Mutating a nanobody against bacterioferritin

The target is bacterial bacterioferritin: MVQKASSKLTDMLNKAIAREIQVSVQYMWQHVMAKGMNSAEVAEVFEEVAISEMKHAEKIAERIFYFDITPTTKPDPIKVGGTLAEMLEADAKAEEEAIDLYKQIIKQADSEGDSTTRLLFEQILADEEEHHDRFTTLLGK

The starting nanobody, numbered sequentially along its chain, is: EVQLVESGGGLVQAGESLRLSCAASGSISNAYAVGWYRQPPGKQREGVAAITRNDRIEYAESVKGRFAISKANAKNTVYLQMNSLRPEDTAVYYCKVSLRRGSYWGQGTQVTVSS

Backbone model:
């Protein structure tokens, strides 16, 4: 039997896509805007994580399209600018919010017997916890 | 793990030049950043110059126009050309390589600039 998804799950997948589009642009812009001796390493971390987030958006979009749902193209609000510390704080918070959302998606997918969506988000969640650890480490936390 | 060994430090008079080298035991071509830091007597370590993975170069304001950072990826070596040296440039100079796995520091080389 071909896997199907509830509207609750597909709505959550679109929320995930919107968030992934947001942070991929946010982190890339931060890469561009972070200047000075104190920013050299961190700017390259922003670029690397931005690319990772766009790949997450791709994978989630492919999954929702498998269910015949058009993936959203509307990002969540993009936050750029500020000091390097403010950038890192915003990014760490964005990762915390994603971690919470993705844990909910994993639980919902499991309740629907959707093993493929569950596995996908377990893999993405591991990446988001790594991103969170990198941003908080760079903040000195 | 990457080991870093600085060389080229010494005692010089104000206005003279020194060239520091930092030899890495492994590849630095994919490092997020390679750079030089210094610790003046009785002060905290401060950044001097860095080259990012995308070849963007950053300098501390106090050294712009006098110092030039470069790297030779084929030799796994980072250089710092220090011209027009001043007594306030006196410090232990450290090489740093920032990799995905972590940052690595050299043992430092002393630069002393007499008036």
């Amino acid at each position: 039997m071909v896997q199907k998804a509830s509207s609750k799950l597909t709505d959550m997948l679109n929320k995930a896509i919107a968030r992934e589009i947001q942070v991929s642009v946010q982190y890339m812009w931060q890469h561009v805007m972070a200047k000075g001796m104190n920013s050299a390493e961190v700017a390259e971390v922003f670029e690397e994580v931005a690319i990772s987030e766009m790949k997450h958006a791709e994978k989630i979009a492919e999954r929702i399209f498998y269910f015949d749902i058009t993936p959203t193209t509307k990002p969540d609000p993009i936050k750029v600018g500020g000091t390097l510390a403010e950038m890192l704080e915003a990014d760490a918070k964005a990762e915390e919010e994603a971690i919470d959302l993705y844990k909910q998606i994993i639980k919902q997918a499991d309740s629907e017997g959707d093993s493929t969506t569950r596995l996908l988000f377990e893999q993405i969640l591991a990446d988001e916890e790594e991103h969170h650890d990198r941003f908080t480490t760079l903040l000195g936390k | 793990e990457v080991q870093l060994v600085e060389s080229g430090g010494g005692l010089v008079q104000a206005g003279e030049s020194l060239r520091l080298s930092c030899a890495a035991s492994g590849s630095i071509s994919n490092a997020y950043a390679v750079g030089w830091y210094r610790q003046p007597p009785g002060k905290q370590r401060e950044g001097v110059a860095a080259i990012t993975r995308n070849d963007r170069i950053e300098y501390a304001e106090s050294v712009k126009g006098r110092f030039a950072i470069s790297k030779a990826n084929a030799k796994n070596t980072v250089y710092l050309q220090m011209n027009s040296l001043r007594p306030e440039d006196t410090a232990v100079y450290y090489c740093k390589v920032s990799l995905r796995r972590g940052s690595y520091w050299g043992q430092g080389t002393q630069v002393t600039v007499s008036s």

All structures and outcomes here are computed predictions, and none has been confirmed by experiment.

Q: Asn54, in the nanobody's CDR2 loop, hydrogen-bonds to the target's Glu44 and Glu47. What does mutating asparagine 54 to serine do?

A: The modelled interaction gets stronger, and this variant becomes the parent sequence. Ser54 gives up Glu47 but bonds to Glu44 through both backbone and side chain, and the binder's Thr52 gains a bond to Glu44. The shorter side chain probably lets the loop settle around this glutamate.

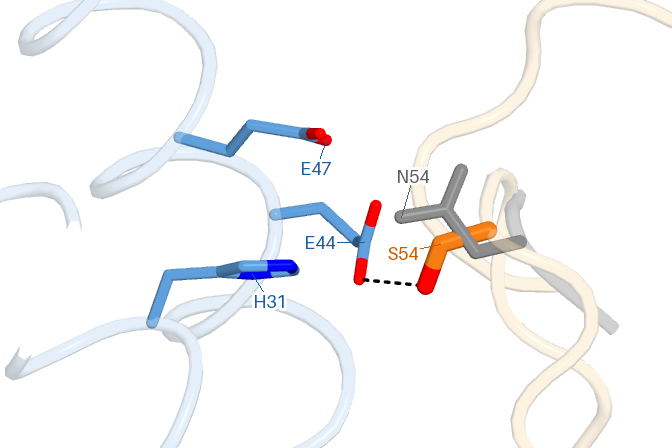
Asparagine 54 (old, gray) to serine (new, orange), with target residues His31, Glu44 and Glu47 in blue. The close-ups each come from a single predicted structure, whose polar contacts are dashed; the text counts only contacts that most of the models share.

Q: In CDR2, Arg53 lies against the target's Glu44 and forms a salt bridge with Glu48, while Arg56 hydrogen-bonds to the target backbone at His31 and Ala34. What if arginine 53 and arginine 56 both change to glutamine?

A: The modelled interaction gets much weaker, so the parent sequence stays. No reliable complex is predicted. Losing positive charge against an acidic surface is a plausible cause, but the two effects cannot be separated.

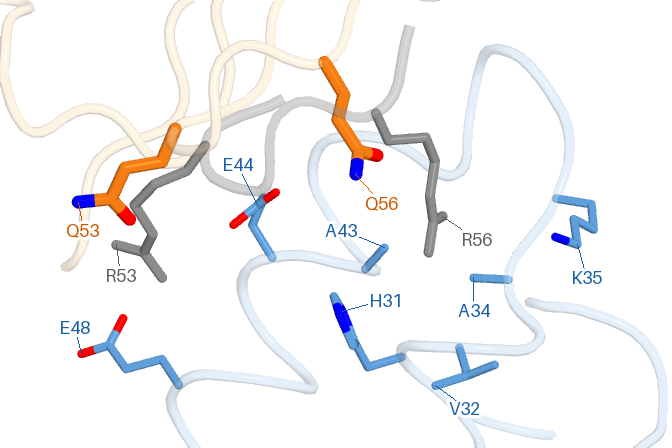
Arginines 53 and 56 to glutamine, near target His31, Ala34, Glu44 and Glu48.

Q: Arg100 in CDR3 forms salt bridges with the target's Glu48 and Glu130, close to the like-charged Arg134. How does arginine 100 to lysine fare?

A: The modelled interaction is essentially unchanged, and arginine is kept. Lysine makes the same bridges, suggesting that either positive side chain serves.

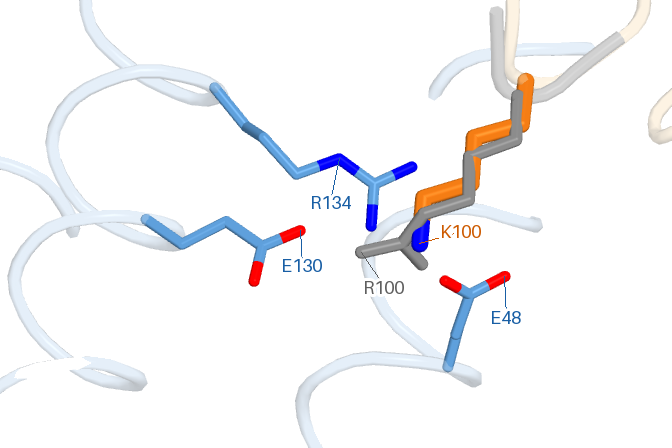
Arginine 100 to lysine, with target Glu48, Glu130 and Arg134.

Q: Arg56 reaches the target backbone at His31 and Ala34. What follows from arginine 56 to glycine alone?

A: A large weakening of the modelled interaction follows, and the variant is dropped. Its position on the target is uncertain. Glycine has no side chain to make those hydrogen bonds and may also loosen the loop.

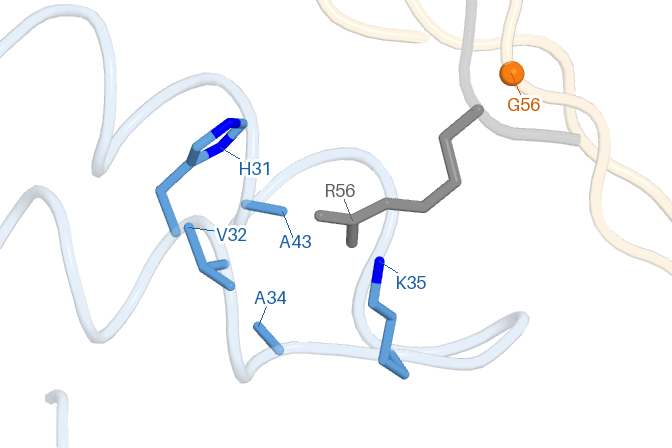
Arginine 56 to glycine, near target His31, Val32 and Ala34.

Q: Glu58 in CDR2 rests on the target's Gly36 and Met37 and hydrogen-bonds to the Gly36 backbone. What about glutamate 58 to tryptophan?

A: The modelled interaction holds about level, so the parent sequence stands. Trp58 covers the target's Lys35, Gly36 and Met37. The binder's Ala33 meets Ala40, and Arg56 gains bonds to Val32 and Glu44. Lost hydrogen bonds, from position 58 to Gly36, Thr52 to Glu44 and Arg56 to Ala34, may offset these gains.

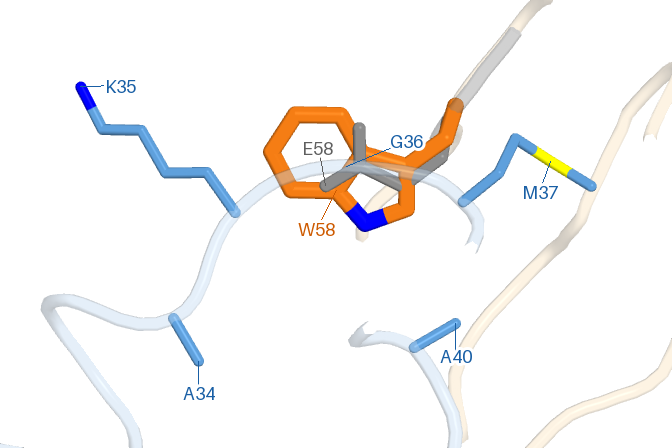
Glutamate 58 to tryptophan, with target Lys35, Gly36 and Met37.

Q: Ser54 bonds to the target's Glu44, and Ser103 in CDR3 grazes its Glu41. What happens with serine 54 to aspartate plus serine 103 to histidine?

A: The pair makes the modelled interaction far weaker and is discarded. No dependable arrangement emerges. Asp54 would be expected to repel Glu44, though His103 may contribute.

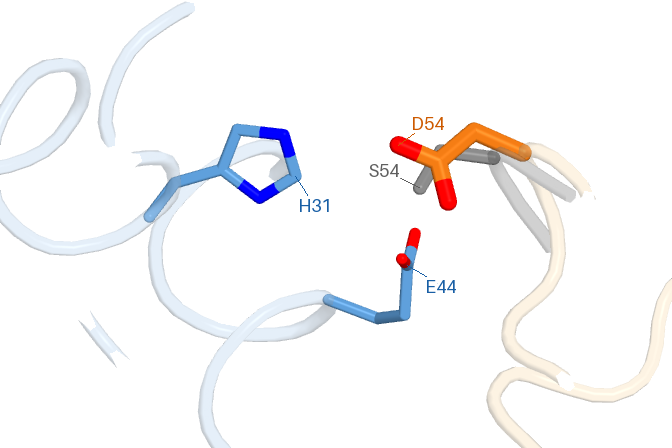
Serine 54 to aspartate, near target His31 and Glu44.

Q: With the same serines facing the target's Glu44 and Glu41, what do serine 54 to alanine and serine 103 to valine do together?

A: The modelled interaction weakens sharply, and both serines stay. Ala54 only brushes Glu44, and Val103 hardly reaches the target's Glu41 and Lys141. The binder's Thr52 loses its bond to Glu44 and Arg56 its bond to His31, although Ala33 meets Ala40. The missing hydroxyl at 54 is a likely cause, but it is not isolated here.

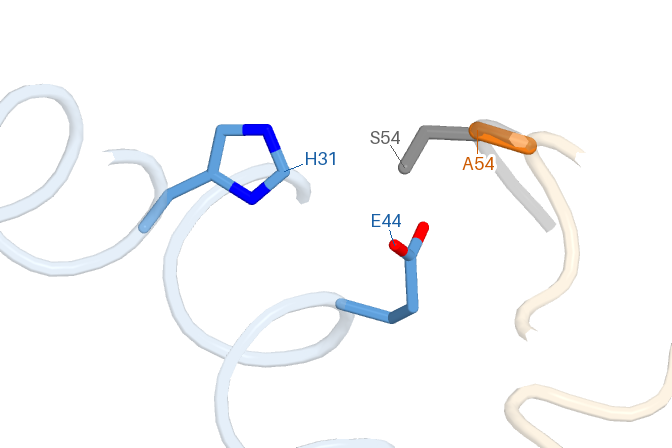
Serine 54 to alanine, near target His31 and Glu44.

Q: Thr52 in CDR2 sits against the target's Ala40 and Glu44, hydrogen-bonding to the latter. What is the effect of threonine 52 to tryptophan?

A: The modelled interaction becomes much weaker, so threonine remains. The complex cannot be placed with confidence, probably because the large ring has no room against the target helix.

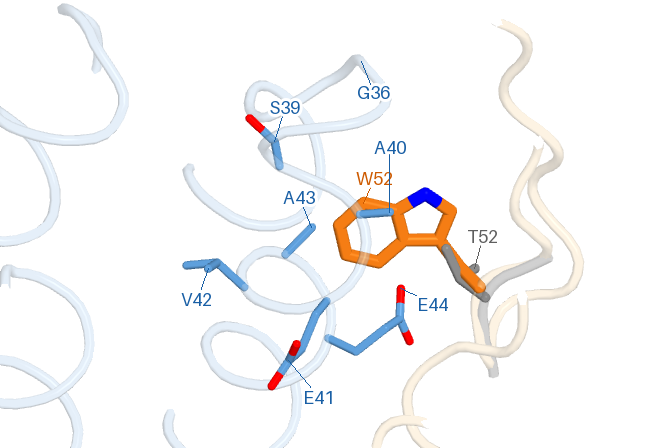
Threonine 52 to tryptophan, overlaid on the parent's pose near target Ala40, Glu41 and Glu44.

Q: Ser54 offers its backbone and hydroxyl to the target's Glu44. How does serine 54 to valine do by itself?

A: It greatly weakens the modelled interaction and is not kept. No convincing complex forms in the prediction. Valine's side chain cannot donate a hydrogen bond, and its branching may crowd the loop.

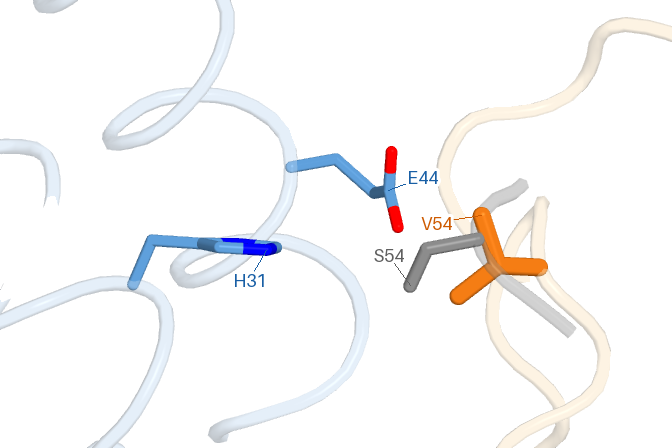
Serine 54 to valine, near target His31 and Glu44.

Q: Ser98 in CDR3 touches and hydrogen-bonds to the target's Glu41. What comes of serine 98 to lysine?

A: The modelled interaction gets weaker, leaving the parent sequence in place. Lys98 touches Glu41 without a hydrogen bond or salt bridge. The binder's Arg53 gains bonds to Glu44, but Tyr32 loses its packing against Glu41 and Glu48. Despite its complementary charge, lysine seems too long here.

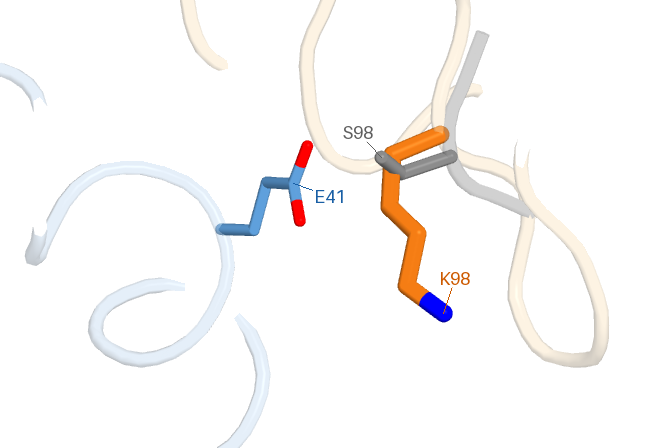
Serine 98 to lysine, with target Glu41.

Q: Tyr59 in CDR2 makes only glancing contact with the target's Met37. What does tyrosine 59 to histidine change?

A: The modelled interaction scarcely moves, and tyrosine stays. His59 is just as peripheral, which probably explains the result, although the binder's Arg53 picks up a bond to the target's Glu44 backbone.

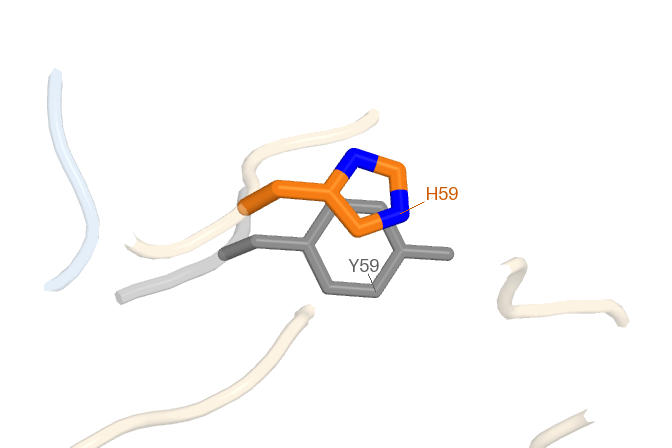
Tyrosine 59 to histidine, with no target residue near enough to draw.

Q: Arg56 donates hydrogen bonds to the target backbone at His31 and Ala34. How does arginine 56 to tryptophan turn out?

A: The modelled interaction is far weaker, and the mutation is set aside. No trustworthy placement is found. With glycine also doing poorly, the site appears to need arginine's reach, charge and donor groups more than bulk.

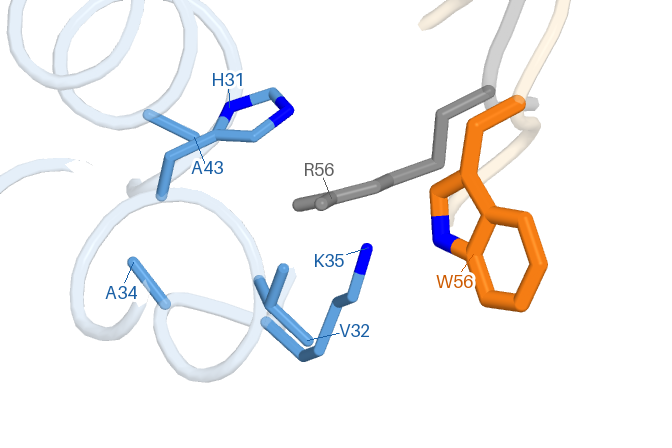
Arginine 56 to tryptophan, near target His31, Val32 and Ala34.

Q: Arg100 pairs with the target's Glu48 and Glu130. What results from arginine 100 to threonine?

A: The modelled interaction weakens, so arginine is retained. Thr100 makes no consistent contact with the target. Since lysine is tolerated, a long, positive side chain looks like the requirement.

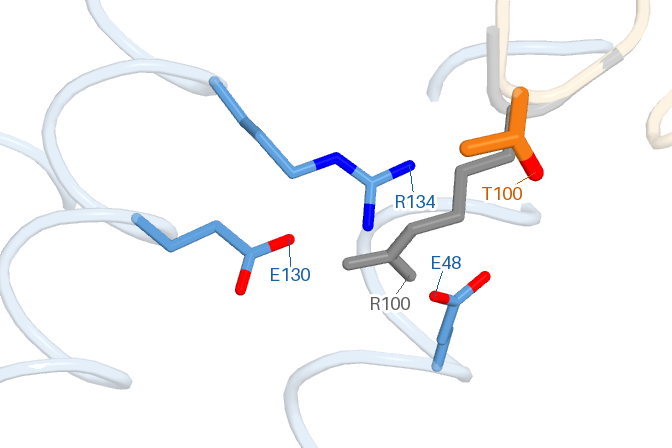
Threonine 100 in place of arginine, with target Glu48, Glu130 and Arg134.

Q: Thr52 touches the target's Ala40, and both it and Ser54 hydrogen-bond to Glu44. What about threonine 52 to valine with serine 54 to threonine?

A: Together they leave the modelled interaction much weaker, and neither is adopted. The predicted complex is unreliable. Val52 lacks a hydroxyl and Thr54 adds a branch, so either could disturb the fit around Glu44.

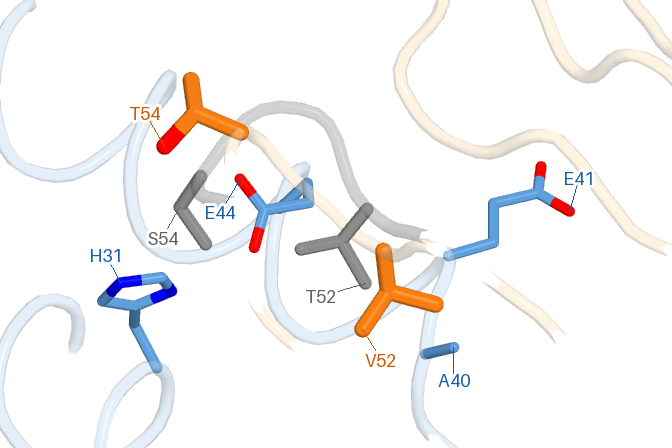
Threonine 52 to valine and serine 54 to threonine, overlaid on the parent's pose near target Ala40 and Glu44.

Q: Tyr32 in CDR1 lies across the target's Glu41, Glu44, Val45 and Glu48, and hydrogen-bonds to Glu48 and Arg134. What does tyrosine 32 to isoleucine do?

A: A weaker modelled interaction results, and the parent sequence is unchanged. Ile32 touches only Glu41 and Glu44, apparently lacking the ring's breadth as well as its hydroxyl.

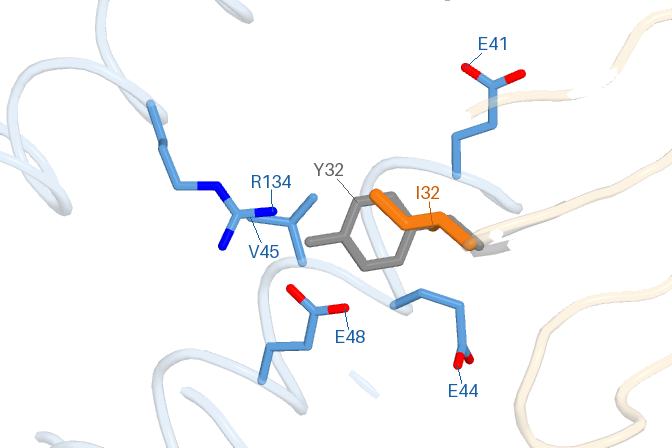
Tyrosine 32 to isoleucine, with target Glu41, Glu44, Val45, Glu48 and Arg134.

Q: Ser98 hydrogen-bonds to the target's Glu41, which Ser103 just skims. What happens with serine 98 to asparagine and serine 103 to aspartate?

A: The modelled interaction strengthens, and both mutations enter the parent sequence. Asn98 keeps the bond to Glu41, Asp103 forms a salt bridge with the target's Lys141, and the binder's Ala33 meets Ala40. The new bridge may outweigh Asp103's closeness to the negative Glu41, but neither mutation is tested alone.

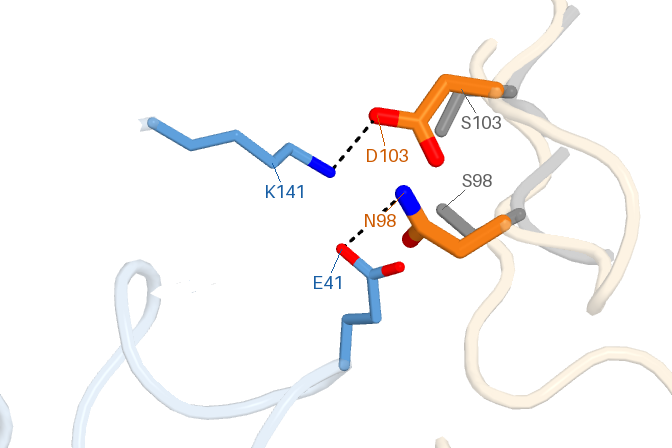
Serine 98 to asparagine and serine 103 to aspartate, with target Glu41 and Lys141.

Q: In this parent sequence, Glu58 still touches the target's Gly36 and Met37 and bonds to the Gly36 backbone. What does glutamate 58 to tryptophan do here?

A: This time the modelled interaction gets stronger, and the mutation is carried forward. Trp58 again spreads over Lys35, Gly36 and Met37, and the binder's Thr52 again loses its bond to Glu44. Broader packing probably helps. The binder's Arg56 now keeps its bond to Ala34, but the contacts do not settle why the outcome depends on the distant CDR3 mutations.

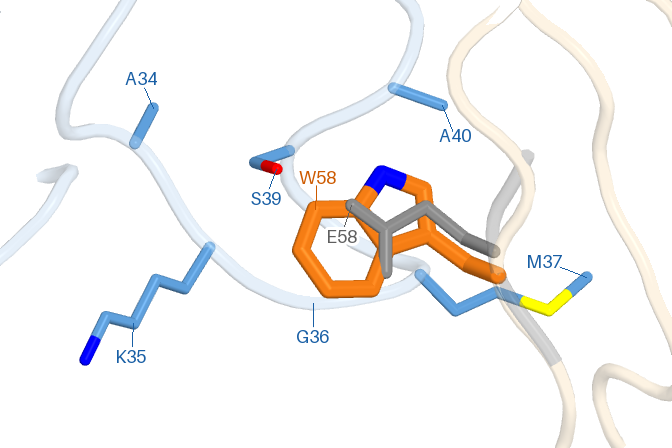
Glutamate 58 to tryptophan, with target Lys35, Gly36, Met37 and Ala40.

The best design carries Ser54, Trp58, Asn98 and Asp103, and its confidently modelled interaction is far stronger than the starting nanobody's. Its sequence is: EVQLVESGGGLVQAGESLRLSCAASGSISNAYAVGWYRQPPGKQREGVAAITRSDRIWYAESVKGRFAISKANAKNTVYLQMNSLRPEDTAVYYCKVNLRRGDYWGQGTQVTVSS

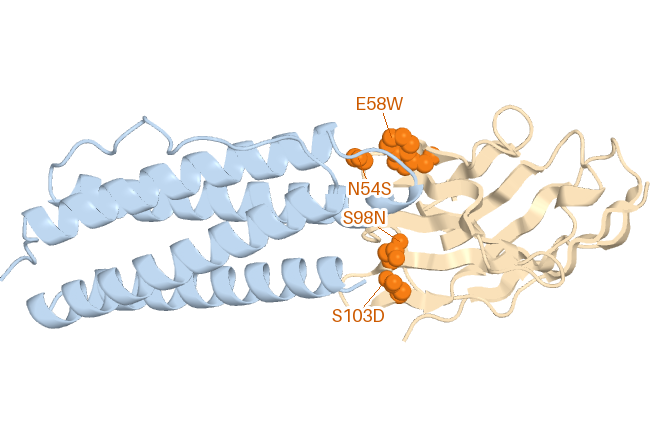
The final complex, with the target pale blue, the binder pale orange and the mutated side chains as orange spheres.

The predictions favor a binder that meets the target's acidic stretch from Glu41 to Glu48 with well-fitted hydrogen-bond donors and positive charges. On the binder, that means tyrosine at 32, a compact threonine at 52, serine at 54 for Glu44, and a short polar residue at 98 for Glu41. They favor arginine at 56 for the target backbone from His31 to Ala34, and arginine or lysine at 100 for Glu48 and Glu130. Arg53 also pairs with Glu48, though it is never changed alone.

At the edges, the predictions favor Asn98 together with an Asp103 that reaches the target's Lys141, and, alongside that pair, Trp58 over the target's Lys35 to Met37. They argue against bulk at 52, valine and probably other branched, nonpolar or acidic residues at 54, lysine at 98, and giving up the ring at 32 or the long, positive side chains at 56 and 100.